# Shaping a minibinder for an ImmA/IrrE family metallo-endopeptidase

Our target is an ImmA/IrrE family metallo-endopeptidase from Microbacteriaceae: MWLPDHNLIVIRSGMRAIHDRSTLAHELAHAHLGHRDDRPKHEVMADRTAAEWMIDYDECIHVMRWCPDAHRLATELGVSTRLLRTFLNVHRLAS

We start from this 65-residue minibinder: MLIPLILIPEDPKEPPIVLNLPLGNATDEKVQKMKEEVRKIGTPAAKIAVSLIDVYGKVMKKLNQ

Modelled complex:
Amino acid sequence: MWLPDHNLIVIRSGMRAIHDRSTLAHELAHAHLGHRDDRPKHEVMADRTAAEWMIDYDECIHVMRWCPDAHRLATELGVSTRLLRTFLNVHRLAS
Amino acid sequence: MLIPLILIPEDPKEPPIVLNLPLGNATDEKVQKMKEEVRKIGTPAAKIAVSLIDVYGKVMKKLNQ
């Protein structure tokens, strides 16, 4: 959760580092983009920004050669499935 | 400028972990020093916090390119 009035990020951990890593990237994206209110377009932009920070294109292509399952691919890349889907859509890699 | 991060552990008996994330020059040395200090906490949440410091380092490298 990004709190712009306090320049603060709050994360409630669920014991899954992959999820918490992706959450932090998303909240840092809100901070980087200067988002101060809750709008759907801000969430889309934060997801796109976080996905580009967290996923290397060449590594994604390399892992896809042997790991076609999206859920497993997200685990191998160390990101949430939401960030992976965002990345694949932006780069036209989604089937 | 610093962005404080509060990590609230799943186990309510663990204290929250506070990280102060500088927006700016985040060298690999500073990132490793932050990770080492957090590892000393020794809790399951501290392991997650170390992983979060890696994310911070990665993001800062992208922003400095």

The site has two parts. The binder's first strand pairs with a target strand through backbone hydrogen bonds at Ile9, Ile11 and Ser13. Its second helix lies across the target's helices, from charged Asp20 and Arg21 to hydrophobic Leu24, Leu28 and Trp53.

Every structure and binding outcome here is computed; none is measured. We compare each candidate with the working design, the best so far, and keep its replacements only if it ranks higher.

## 1. Positions 51 and 55

We begin in the binder's second helix, changing serine 51 to threonine and valine 55 to alanine. The candidate ranks about the same. Threonine keeps the backbone hydrogen bond to target Arg21 but loses the side-chain one, and alanine no longer reaches target Leu24 or Ala25. A new salt bridge from binder Asp54 to Arg21 may compensate.

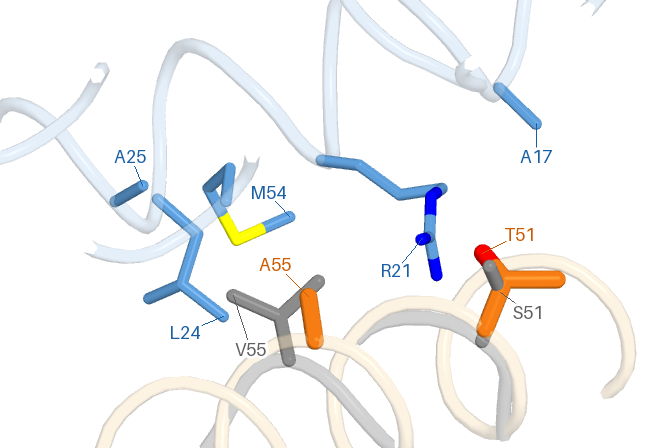
Serine 51 to threonine and valine 55 to alanine, old side chains gray and new ones orange, with target residues including Arg21 and Leu24 in blue. Throughout, dashed lines are the polar contacts of just the one model drawn; the text goes by what most predictions agree on, which may be fewer bonds.

## 2. Position 5

On the first strand, leucine 5 to tyrosine ranks lower. Leucine touches target Ile9 and Leu24, whereas tyrosine touches Ile9 and Ile11. The larger, more polar ring may fit poorly between the target's strand and helix.

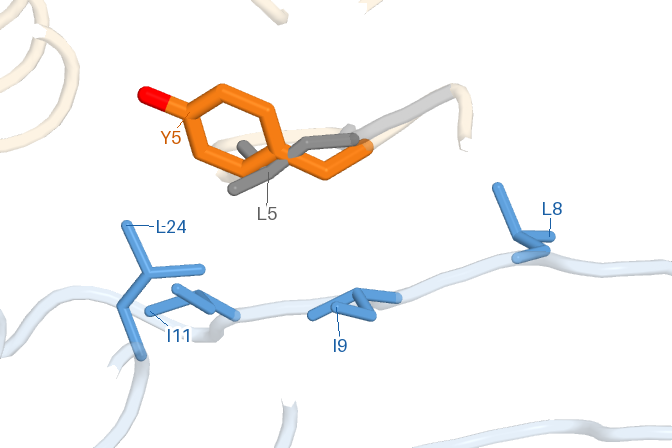
Leucine 5 to tyrosine, beside target Ile9, Ile11 and Leu24.

## 3. Positions 5 and 59

Pairing leucine 5 to valine with valine 59 to phenylalanine lowers the ranking. Both keep their target partners, adding Ile11 and His32 respectively, but binder Lys58 loses its packing against target Met54, and binder Leu63 leaves Trp53. The ring may crowd its helical neighbours, though either replacement could be responsible.

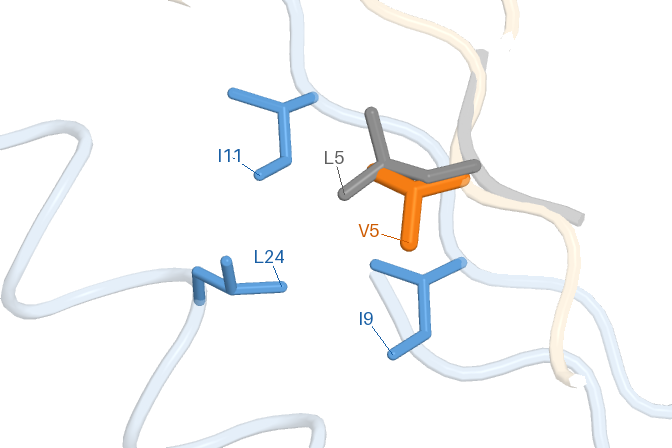
Leucine 5 to valine, with target Ile9, Ile11 and Leu24.

## 4. Positions 10 and 56

Next come glutamate 10 to lysine and tyrosine 56 to phenylalanine. This candidate ranks higher and becomes the working design. In the binder's loop, glutamate rests against target Met15, which lysine only grazes. On the helix, either ring barely reaches target Leu24 and Leu28. Binder Ile48 picks up target Ala17, but the contacts offer no clear explanation.

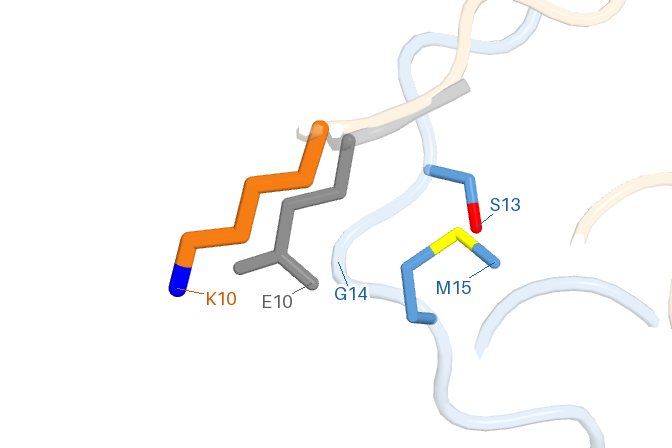
Glutamate 10 to lysine, near target Ser13, Gly14 and Met15.

## 5. Position 52

Changing leucine 52 to arginine ranks far lower. From the helix, leucine lies against target Asp20, Arg21 and Leu24. Arginine forms a salt bridge with Asp20, but also sits against hydrophobic Ile11 and Leu24. Partly burying a charge probably costs more than that bridge returns.

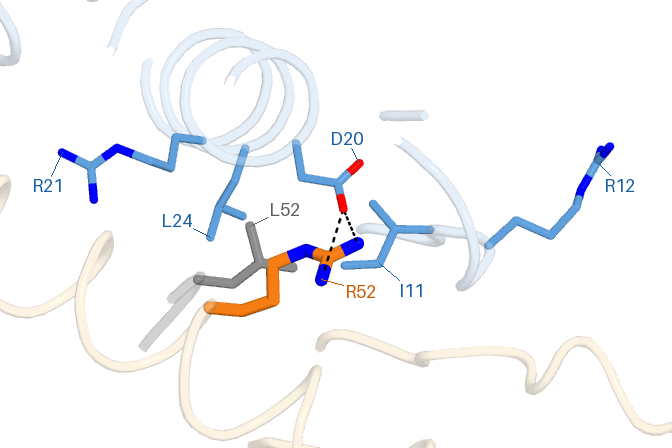
Leucine 52 to arginine, among target Ile11, Asp20, Arg21 and Leu24.

## 6. Position 48

One turn earlier, isoleucine 48 to tyrosine leaves the ranking about level. Tyrosine trades target Met15 for Ser13, keeps Ala17 and Asp20, and adds a hydrogen bond to Asp20. This edge of the site seems to accept a ring without rewarding it.

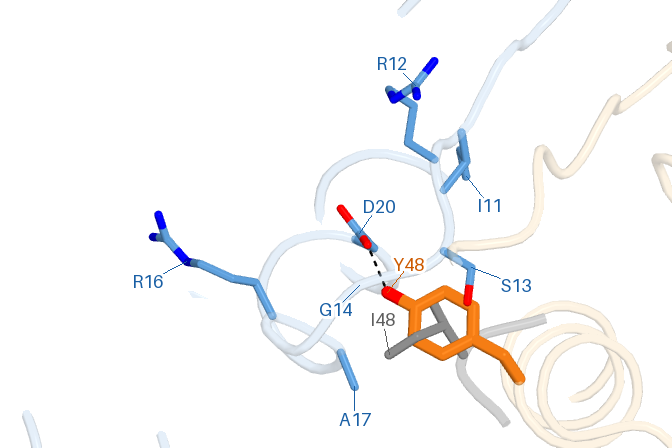
Isoleucine 48 to tyrosine, near target Ser13, Ala17 and Asp20.

## 7. Position 23

On the second strand, leucine 23 to phenylalanine ranks higher, and we carry it forward. Leucine has no lasting target contact, while phenylalanine reaches target Leu28, Ala31 and His32. Its broad ring plausibly covers a largely nonpolar patch that leucine misses.

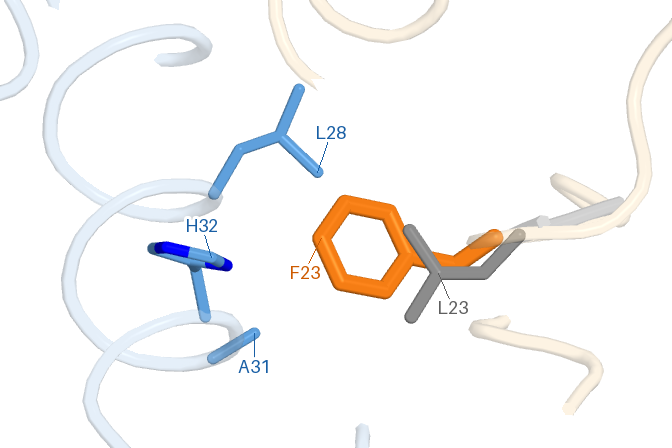
Leucine 23 to phenylalanine, with target Leu28, Ala31 and His32.

## 8. Position 7

With leucine 7 to glycine, the candidate ranks far lower. Packing against target Ile11 nearly vanishes, and binder Ile48 and Leu52 lose contacts too. Glycine removes hydrophobic bulk and frees the backbone, which may unsettle both the pairing strand and the helix.

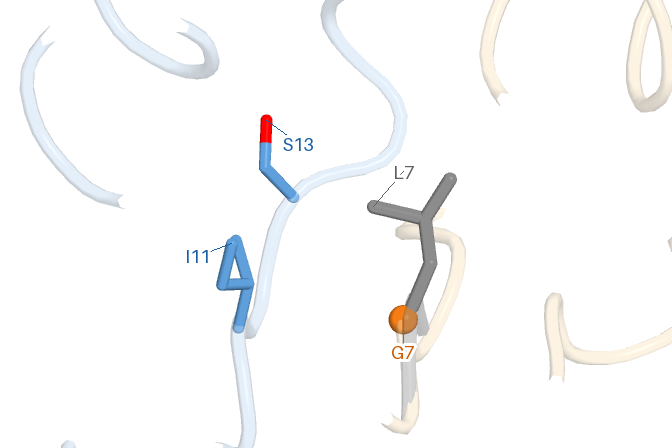
Leucine 7 to glycine, beside target Ile11 and Ser13.

## 9. Positions 5 and 7

Now leucine 5 to tyrosine returns alongside leucine 7 to valine, and the pair ranks far lower. Tyrosine again loses target Leu24, and valine only brushes Ile11 and Ser13. The drop exceeds that for tyrosine alone, suggesting that the smaller valine adds a cost, although the working design has since changed.

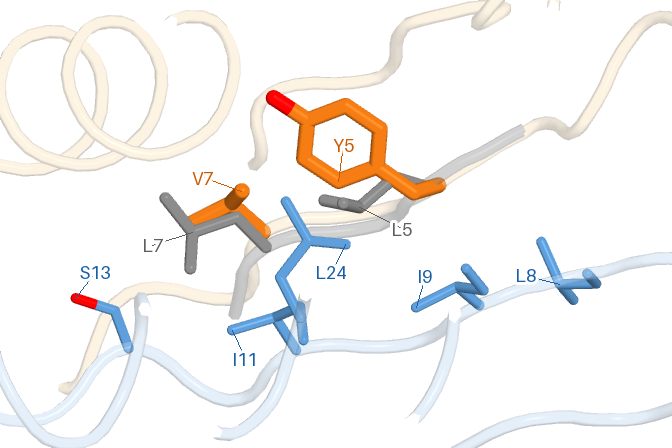
Leucine 5 to tyrosine and leucine 7 to valine, with target Ile9, Ile11 and Leu24.

## 10. Position 7

Leucine 7 to isoleucine ranks about the same, so leucine stays. Notice that isoleucine also makes only glancing contact with target Ile11 and Ser13. We can infer that hydrophobic bulk here matters more than the Ile11 contact itself.

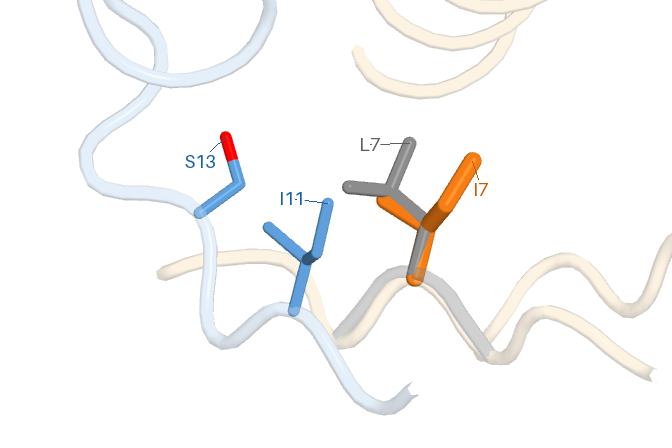
Leucine 7 to isoleucine, beside target Ile11 and Ser13.

## 11. Position 54

Back on the helix, aspartate 54 to alanine ranks lower. Aspartate just reaches target Arg21, alanine has no steady partner, and binder Ser51 loses its backbone hydrogen bond to that arginine. A nearby negative charge may help position Arg21.

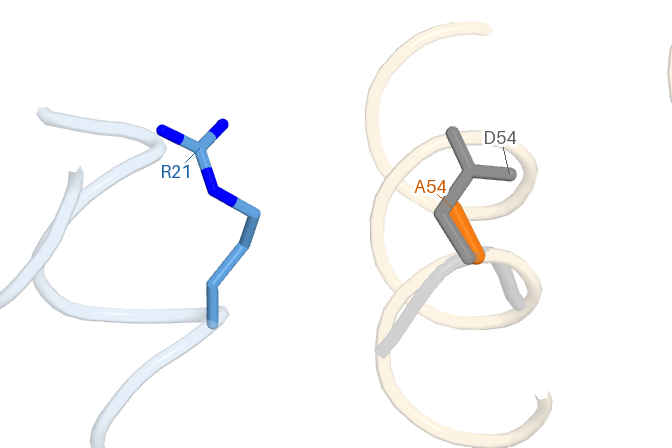
Aspartate 54 to alanine, near target Arg21.

## 12. Positions 21 and 59

Together, leucine 21 to serine and valine 59 to methionine rank far lower. Methionine keeps target Trp53 but loses Leu28. On the second strand, leucine skims target Leu24 and Leu28, and serine only Leu28. A small polar residue might weaken the binder's own core, but we cannot separate the two effects.

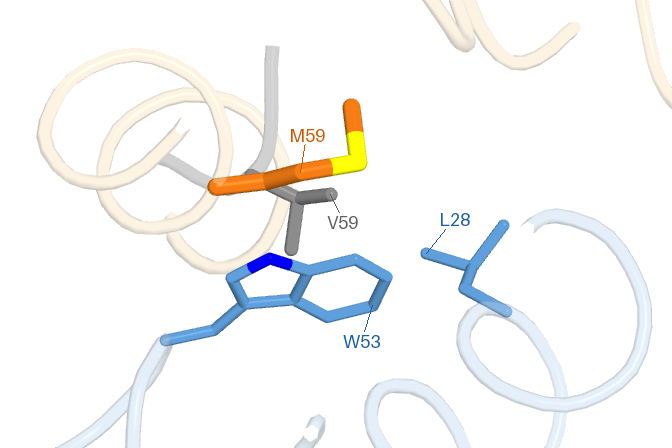
Valine 59 to methionine, with target Leu28 and Trp53.

## 13. Positions 1 and 63

At the binder's two ends, methionine 1 to tyrosine and leucine 63 to alanine give a lower ranking. Tyrosine loses a faint contact with target Asn7, while alanine keeps Trp53 but gives up His32. Reduced packing at the helix end is plausible, though neither replacement is tested alone.

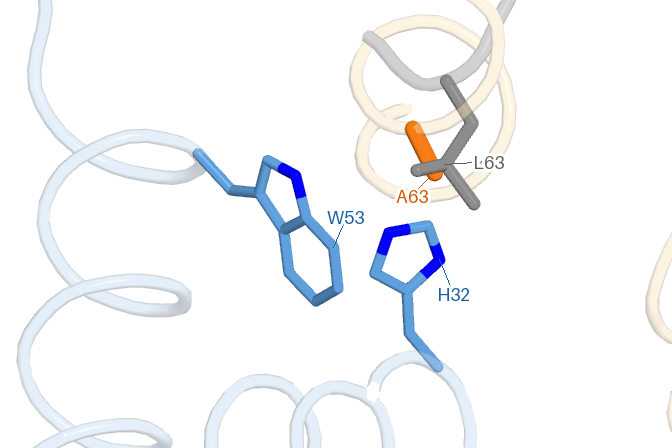
Leucine 63 to alanine, beside target His32 and Trp53.

## 14. Position 22

Proline 22 to aspartate, on the second strand, ranks lower. Neither residue holds a target contact, so any explanation is indirect. Binder Ile48, Leu52 and Leu63 each lose a partner, hinting that proline helps shape the fold.

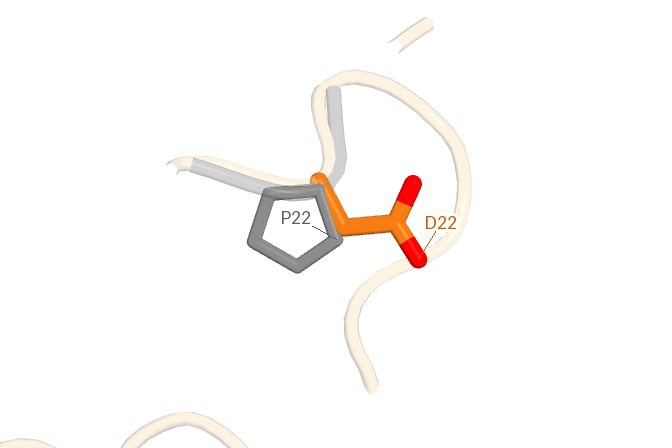
Proline 22 to aspartate, with no target residue close enough to draw.

## 15. Position 10

Taking lysine 10 to glutamate, its original identity, ranks lower. Both barely meet the target loop around Ser13 and Met15, though binder Ile48 now loses target Met15 and Ala17. This reversal supports a contribution from lysine itself, without settling the mechanism.

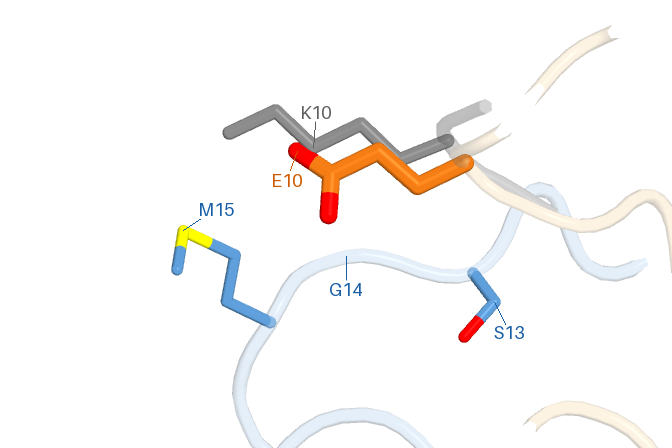
Lysine 10 to glutamate, near target Ser13, Gly14 and Met15.

## 16. Position 4

On the first strand, proline 4 to arginine ranks higher and joins the working design. Arginine keeps the packing against target Leu8 and the backbone hydrogen bond with Ile9, and adds another with Asn7. Proline lacks an amide hydrogen, so the gain may come from longer strand pairing rather than from charge.

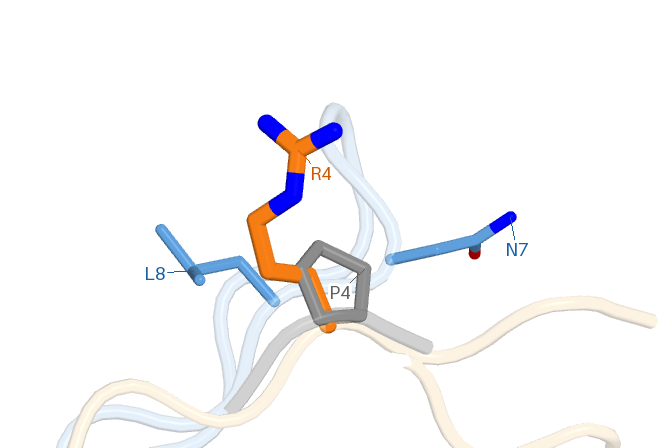
Proline 4 to arginine, beside target Asn7 and Leu8.

## 17. Positions 48 and 52

Combining isoleucine 48 to glutamate with leucine 52 to tryptophan ranks far lower. Glutamate hydrogen-bonds to target Ser13, but leaves Met15 and Ala17 and brings negative charge near Asp20. Tryptophan trades target Arg21 for Ile11, and binder Ser51 loses its hydrogen bonds to Arg21. Repulsion, crowding or both could be responsible.

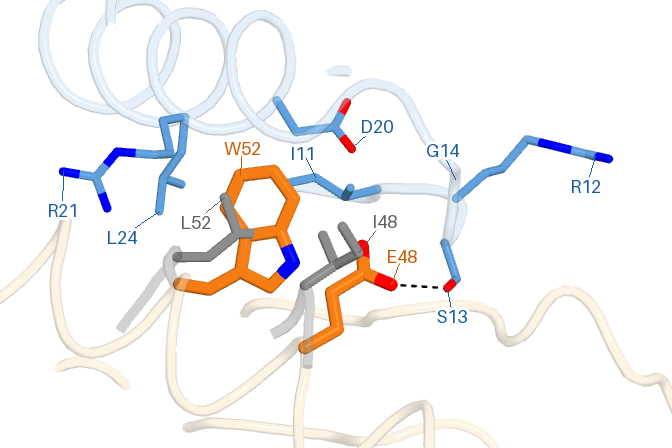
Isoleucine 48 to glutamate and leucine 52 to tryptophan, among target Ser13, Asp20, Arg21 and Leu24.

## What this target wants

The best design overall is candidate 16: MLIRLILIPKDPKEPPIVLNLPFGNATDEKVQKMKEEVRKIGTPAAKIAVSLIDVFGKVMKKLNQ

It carries Arg4, Lys10, Phe23 and Phe56, ranks far higher than the start, and has a confidently predicted interface.

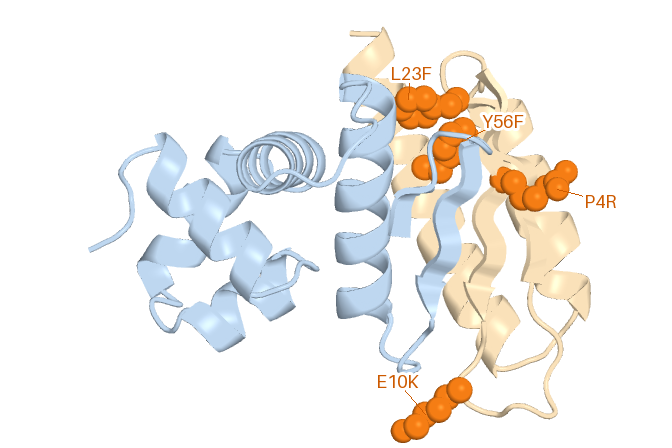
The final complex, target pale blue and binder pale orange, with side chains that differ from the start as orange spheres.

The predictions favor a binder strand whose positions 4, 6 and 8 pair with the target backbone from Asn7 to Ser13, with leucine at 5 and leucine or isoleucine at 7. They also favor lysine over glutamate at 10, and phenylalanine at 23 against target Leu28 and His32.

Along the binder's helix, they favor uncharged bulk at 48, leucine at 52, and Ser51 and Asp54 near target Arg21. Binder Val55, Val59 and Leu63 cover the surface running from target Leu24 to Trp53.

They disfavor tyrosine at binder position 5, glycine at 7, aspartate in place of proline at 22, and arginine at 52. Negative charge at 48, larger residues at 52 or 59, and smaller ones at 21 or 63 also look unfavorable, although that evidence comes only from paired replacements.